The surface covered by this nanobody on the glycine cleavage T-protein (aminomethyl transferase) of Coxiellaceae is largely nonpolar. Helices and neighbouring loops present aliphatic and aromatic side chains, with a few charged ones among them.

Target sequence: MLDYLIVFMPIYTIPLKHFTVIAINGANATTFLQGQLTCDVHKITETHGSLGACCDPKGRIIANFYIFRQKENYYFLLPKSMISFTLNHLKKYAVFSKVKLAVIDDFTTTIKPPVEIEIREIKENTWRALNIEVGLAWIYPQTTMSLIPQMINLQIWGALSFTKGCYIGQEIIARTHYLGKLKRHLYRADVISQSLPTPGDKLKNQKKQDVGMIIEVALKKNKEYKLLAVILDDGINKNVFLNQVLLKNVTAIPTKVEN

Starting nanobody sequence: EVQLVESGGGLVQAGGSLGLSCSASGLSVPPLFMGWYRQAPGKQREFVARIDVLKDANYADTVKGRFTISRDNAKNTVYLQMNSLKPEDTAVYYCSSEMVFGQTYWGQGTLVTVSS

This is the structural model for those sequences.
Amino acid sequence: MLDYLIVFMPIYTIPLKHFTVIAINGANATTFLQGQLTCDVHKITETHGSLGACCDPKGRIIANFYIFRQKENYYFLLPKSMISFTLNHLKKYAVFSKVKLAVIDDFTTTIKPPVEIEIREIKENTWRALNIEVGLAWIYPQTTMSLIPQMINLQIWGALSFTKGCYIGQEIIARTHYLGKLKRHLYRADVISQSLPTPGDKLKNQKKQDVGMIIEVALKKNKEYKLLAVILDDGINKNVFLNQVLLKNVTAIPTKVEN
Amino acid sequence: EVQLVESGGGLVQAGGSLGLSCSASGLSVPPLFMGWYRQAPGKQREFVARIDVLKDANYADTVKGRFTISRDNAKNTVYLQMNSLKPEDTAVYYCSSEMVFGQTYWGQGTLVTVSS
Repeated sequence: MLDYLIVFMPIYTIPLKHFTVIAINGANATTFLQGQLTCDVHKITETHGSLGACCDPKGRIIANFYIFRQKENYYFLLPKSMISFTLNHLKKYAVFSKVKLAVIDDFTTTIKPPVEIEIREIKENTWRALNIEVGLAWIYPQTTMSLIPQMINLQIWGALSFTKGCYIGQEIIARTHYLGKLKRHLYRADVISQSLPTPGDKLKNQKKQDVGMIIEVALKKNKEYKLLAVILDDGINKNVFLNQVLLKNVTAIPTKVEN
Repeated sequence: EVQLVESGGGLVQAGGSLGLSCSASGLSVPPLFMGWYRQAPGKQREFVARIDVLKDANYADTVKGRFTISRDNAKNTVYLQMNSLKPEDTAVYYCSSEMVFGQTYWGQGTLVTVSS
């Protein structure tokens, strides 16, 4: 037995029942995706994928996903709920680029993602809790087109390229990176709530003004929830409420590594 | 630049205890896993323990019941409490941080010597 050769690889687990795959192929697939996505598609190989997103012209995220390549095909791994939003956006441009888009129903037997991820049955709540702890946000129907990539820290996940050619939404994303100040950032928080908080729920200050939005929710125990939320930075020095219930332990997720 | 710094190594008598710590700096996000590996002279590096960001821990059979791993997610710091130490636990102990999507970082190691 050669146990000495076992190398522990960092593996991100994708919940099998919650996710699906969109395949993109065609001779122009790389060029097409370079113009549609926030990441640098040229850096995607058969052994290393990338996080990425597609945006509208104003830089609002339509969907984010994990992208990898197998032979001549690109694959988007994303929540099932985001299939329609992603396909409807990409189809507008796919015809002129002569690329084909297809949902892969039984993808576990037909694709082999890079070793950095695995796809298996896990409890969705465990997956959500993990995402909140590492600060990794996914877009859902309730949060689509509501956020620019930097609000959910896509820049720190290698999901945004600032050195490649043009892509849809780039002007706003690049302006935020080089020139603008971002006023809304990603936070963790806790809440005790009688009803289930959901992505897209609005957060309010003591004057009942909108100051943020829930991005992700995981049950801790009983009626206690852990949250990922995009919140106005100026609002965190004051009380923040979900349905009149005070959020607790509101903590910034770092936007950049310092020191 | 990502840096992992181990501390707490030293000389201890068999049957004794020692606590190791490792702080990770320069990380843009919390590691998915933090862990400890060890390498005795003339041997290959071997797994000791790891703990995920939800604080679920796994141990090598040779240390179960004697070693306890823990982590502080706010500080990106991992700890290894080593009890009932044996001379065969003598090794350089390396901290690891394993990032979502493939990056693994290593510390420089801290020497633990268990004398009989």

All structures here are computed, and the effect of each change is judged by how a model scores the interface, with nothing measured. Residues are numbered sequentially along each chain, without an antibody numbering scheme. Each round alters the current lead, which is initially the starting design.

Round 1 tests Leu54→Phe in the binder's CDR2, where leucine rests on the target's helical Ala129 and Leu130. The change is predicted to be strongly deleterious and is discarded. The variant cannot be placed reliably on the target, possibly because a rigid ring fits this helix less well than a branched aliphatic chain.

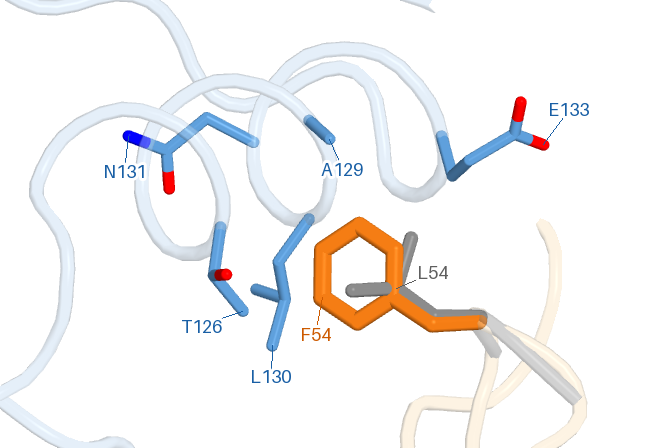
Leu54→Phe is overlaid on the earlier pose, with the old side chain gray, the new one orange and target residues, including Ala129 and Leu130, blue. The close-ups each come from a single predicted structure, whose polar contacts are dashed; the text goes by what most predictions agree on, which may be fewer bonds.

Round 2 makes Ser28→Gly in CDR1, removing a side chain that lies against target Val257. The predicted effect is neutral, and the current lead stands. Glycine only grazes target Pro254 and Lys256, while binder Val29 gains contact with target Val134. The serine probably contributes little.

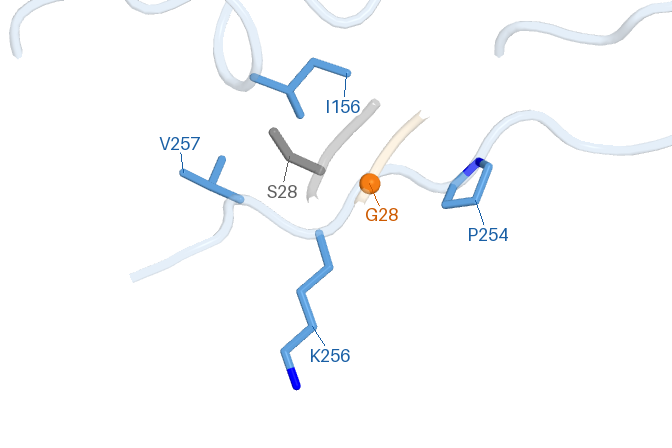
Ser28→Gly is shown with target Ile156, Pro254, Lys256 and Val257.

In round 3, Val29→Tyr enlarges a CDR1 residue that contacts target Ile156 and Trp157. It is predicted to be tolerated, without a gain, and is not kept. Tyrosine meets the same partners, while binder Tyr37 loses its contact with target Phe8. The site appears to have room for a ring without rewarding it.

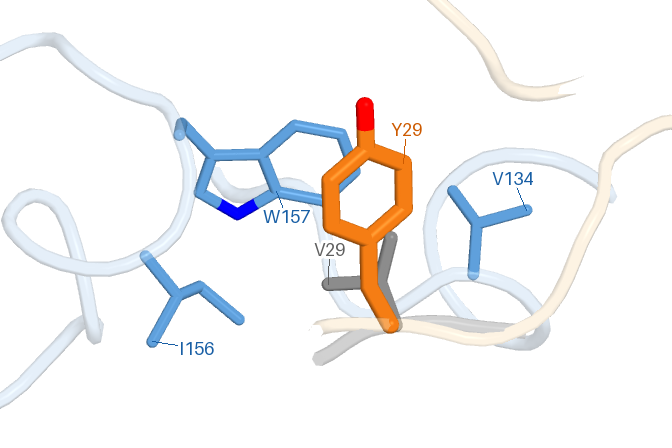
Val29→Tyr is shown with target Val134, Ile156 and Trp157.

Round 4 tries Leu54→Asn, exchanging the leucine on target Ala129 and Leu130 for an amide of similar size. Predicted affinity falls sharply, so leucine stays. No dependable pose emerges; a polar group is likely a poor partner for these nonpolar side chains.

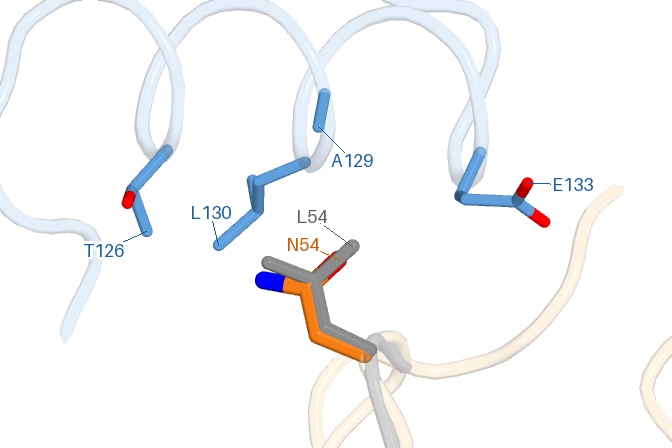
Leu54→Asn is overlaid on the earlier pose beside target Thr126, Ala129, Leu130 and Glu133.

Round 5 introduces Val53→Leu in CDR2, where valine sits against target Leu130, Glu133 and Val134. The variant is far inferior by the score and is dropped. Its binding geometry is uncertain, but the loss suggests that the space between these helical turns suits a short, β-branched side chain.

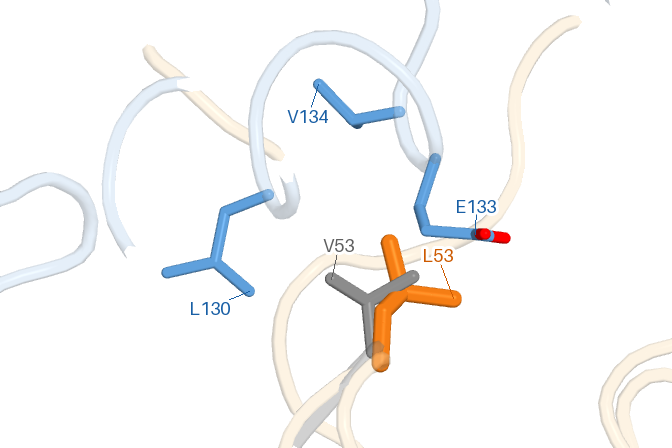
Val53→Leu is shown with target Leu130, Glu133 and Val134.

Round 6 moves to CDR3 with Phe101→Trp. The phenylalanine lies among target Tyr12, Leu51, Tyr66, Glu116 and Ile117. The change is predicted to be severely damaging and is rejected. New contacts cannot be assigned with confidence, though the indole may be too bulky for this mostly hydrophobic pocket.

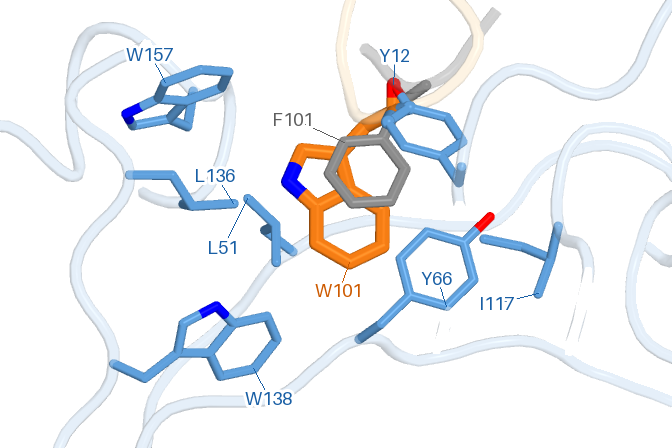
Phe101→Trp is shown with target residues including Tyr12, Leu51, Tyr66 and Ile117.

In round 7, Leu32→Glu alters a CDR1 residue that touches target Leu130. Predicted affinity falls steeply, and the current lead is unchanged. The model finds no trustworthy arrangement, plausibly because a carboxylate would have to shed water against a leucine that offers it no polar partner.

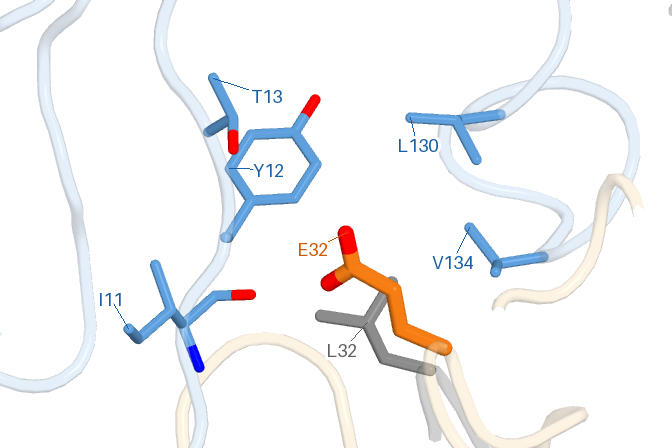
Leu32→Glu is shown with target residues including Tyr12, Leu130 and Val134.

Round 8 tests Ser28→Met at the CDR1 position next to target Val257. The change is predicted to be neutral and is not adopted. Methionine reaches target Ile156, Thr255 and Lys256, but added contact near the end of the target chain seems to be worth little.

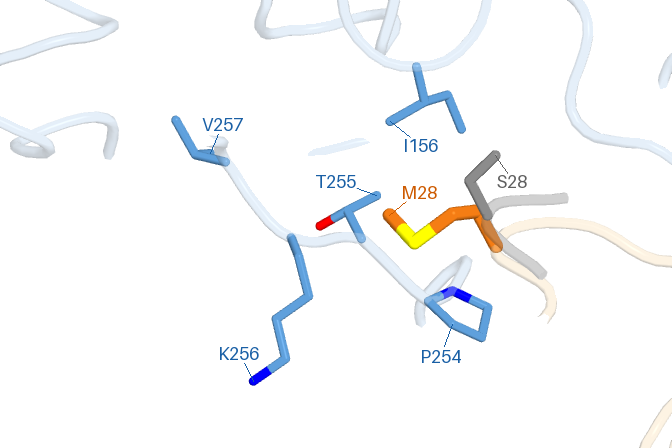
Ser28→Met is shown with target Ile156 and Pro254 through Val257.

Round 9 makes Arg50→Phe in CDR2, where arginine only brushes target Phe8. The change is predicted to be beneficial, and the variant becomes the current lead. Phe50 forms no persistent contact with the target, and binder Tyr37 loses target Phe8, so the contacts do not explain the gain. Removing a charge from the vicinity of a nonpolar loop is one possible cause.

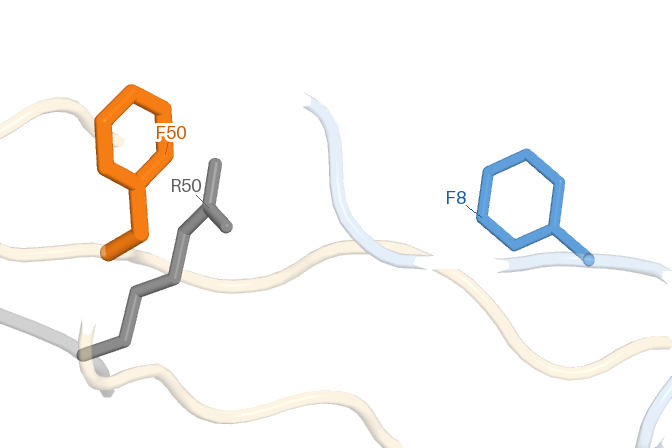
Arg50→Phe is shown with target Phe8.

Round 10 introduces Val100→Ile in CDR3. In the current lead, this valine contacts target Leu136 and Trp157. Predicted affinity rises, and the change is carried forward with Phe50. Isoleucine retains those partners and adds target Trp127 and Val134, while binder Phe101 gains target Leu136. The extra carbon probably fills spare hydrophobic space while preserving β-branching.

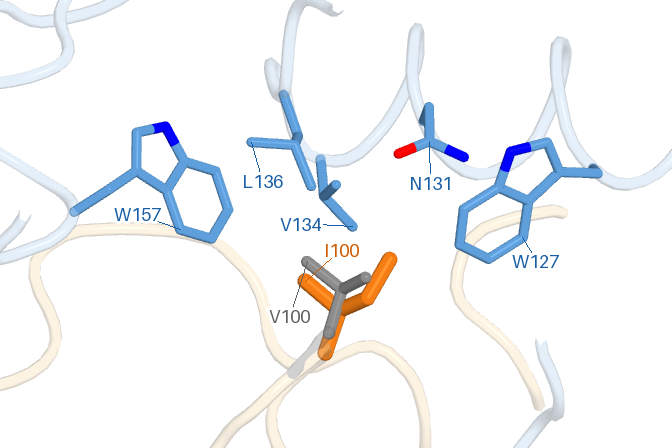
Val100→Ile is shown with target Trp127, Asn131, Val134, Leu136 and Trp157.

In round 11, Leu54→Trp replaces the CDR2 leucine, which now lies on target Ala129, Leu130 and Glu133. The variant is far inferior by the score and is set aside. It has no reliable pose. Together with the phenylalanine and asparagine results, this suggests that the site needs both the shape and the nonpolar character of leucine.

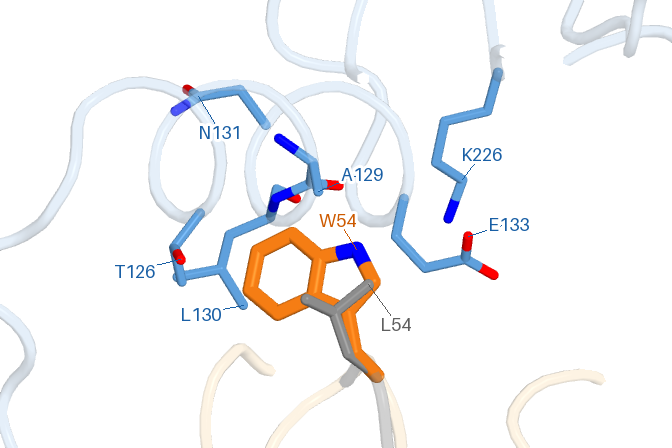
Leu54→Trp is overlaid on the earlier pose beside target residues including Ala129, Leu130, Glu133 and Lys226.

Round 12 tries Phe101→Ser. The CDR3 ring is by now surrounded by target Ile14, Leu51, Tyr66, Leu77, Ile117, Trp127, Leu136 and Trp138. The change is predicted to be highly deleterious, and phenylalanine is retained. No convincing complex is obtained. Serine would presumably leave the pocket empty, whereas tryptophan may have overfilled it.

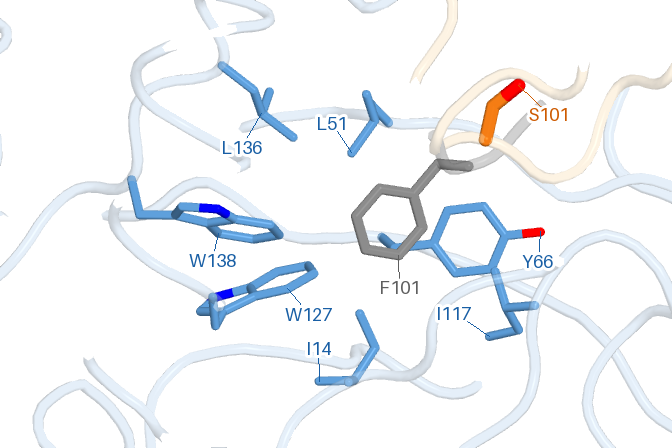
Phe101→Ser is overlaid on the earlier pose among target residues including Leu51, Tyr66, Trp127 and Trp138.

Round 13 makes Glu98→Thr in CDR3, where glutamate leans on target Pro10. The change is predicted to be advantageous and joins Phe50 and Ile100 in the current lead. The binder shifts on the target: Thr98 and binder Phe33 now contact target Ile117, and binder Thr104 forms hydrogen bonds with target Glu116, including a backbone bond. A shorter, uncharged side chain may let the binder settle against this loop, so the benefit could lie partly away from the changed residue.

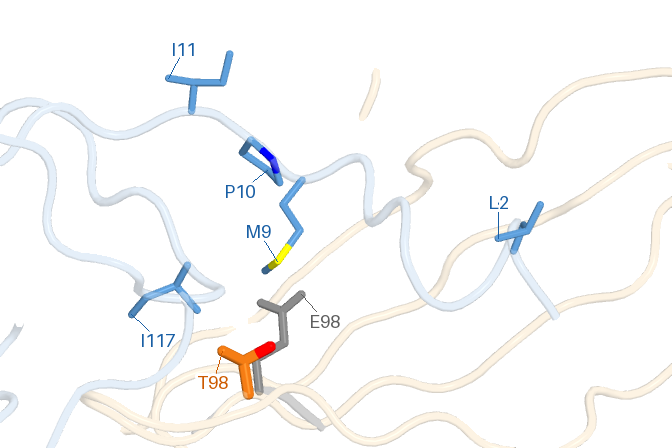
Glu98→Thr is shown with target residues including Met9, Pro10 and Ile117.

Round 14 tests Thr104→Glu, at the CDR3 residue hydrogen-bonded to target Glu116. Predicted affinity falls, and threonine stays. Glu104 lacks those bonds and only skims target Met9. The pose moves, separating binder Phe33 from target Tyr12 and Ile117, and binder Leu54 from target Glu133. Loss of the hydroxyl and repulsion between the glutamates are likely reasons.

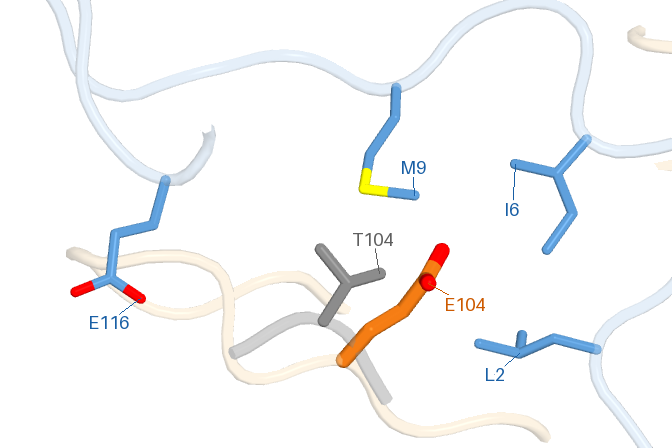
Thr104→Glu is shown with target Leu2, Ile6, Met9 and Glu116.

Round 15 repeats Ser28→Gly in the current lead, where the CDR1 serine has only glancing contact with target Ile156, Pro254, Lys256 and Val257. The change is again predicted to be neutral and is not kept. Glycine just reaches target Ile156, consistent with a peripheral position.

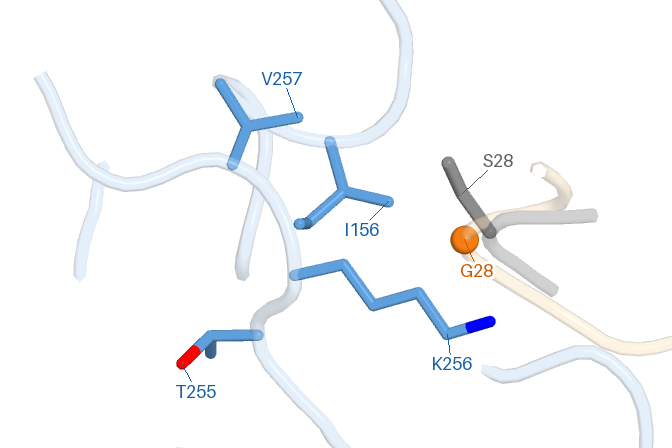
Ser28→Gly is shown with target Ile156, Thr255, Lys256 and Val257.

The best design overall is that of round 13, carrying Arg50→Phe + Glu98→Thr + Val100→Ile. It is far superior to the starting design by the score, and its interface is modelled with confidence. In this complex, binder Phe50 rests on target Pro10 and Tyr12, contacts it lacks when first introduced.

Final nanobody sequence: EVQLVESGGGLVQAGGSLGLSCSASGLSVPPLFMGWYRQAPGKQREFVAFIDVLKDANYADTVKGRFTISRDNAKNTVYLQMNSLKPEDTAVYYCSSTMIFGQTYWGQGTLVTVSS

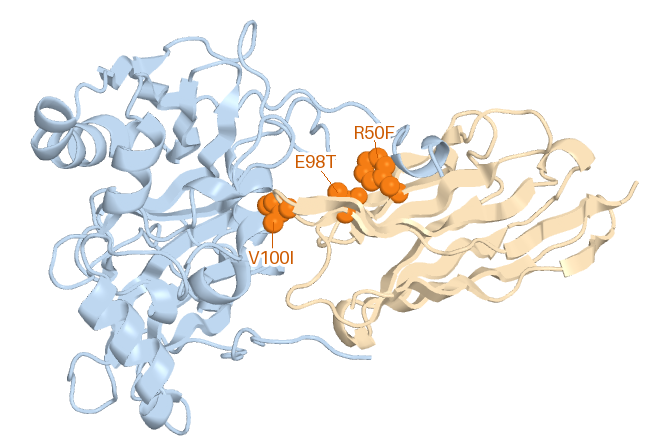
The whole final complex is shown with the target pale blue, the binder pale orange and the side chains that differ from the start as orange spheres.

Against this target, the predictions favor closely fitted hydrophobic side chains. In the binder's CDR3, they favor phenylalanine at 101, in the pocket lined by target Leu51, Tyr66, Leu77, Trp127, Leu136 and Trp138, with isoleucine beside it at 100. Along the target helix from Ala129 to Val134, they favor keeping binder Leu32, Val53 and Leu54. Phenylalanine is preferred to arginine at binder position 50, threonine to glutamate at 98, and threonine at 104 supplies hydrogen bonds to target Glu116. Binder positions 28 and 29 accept the changes tried without benefit. The predictions argue against extra bulk at 53, 54 or 101, polar replacements at 54 or 101, and negative charge at 32, 98 or 104.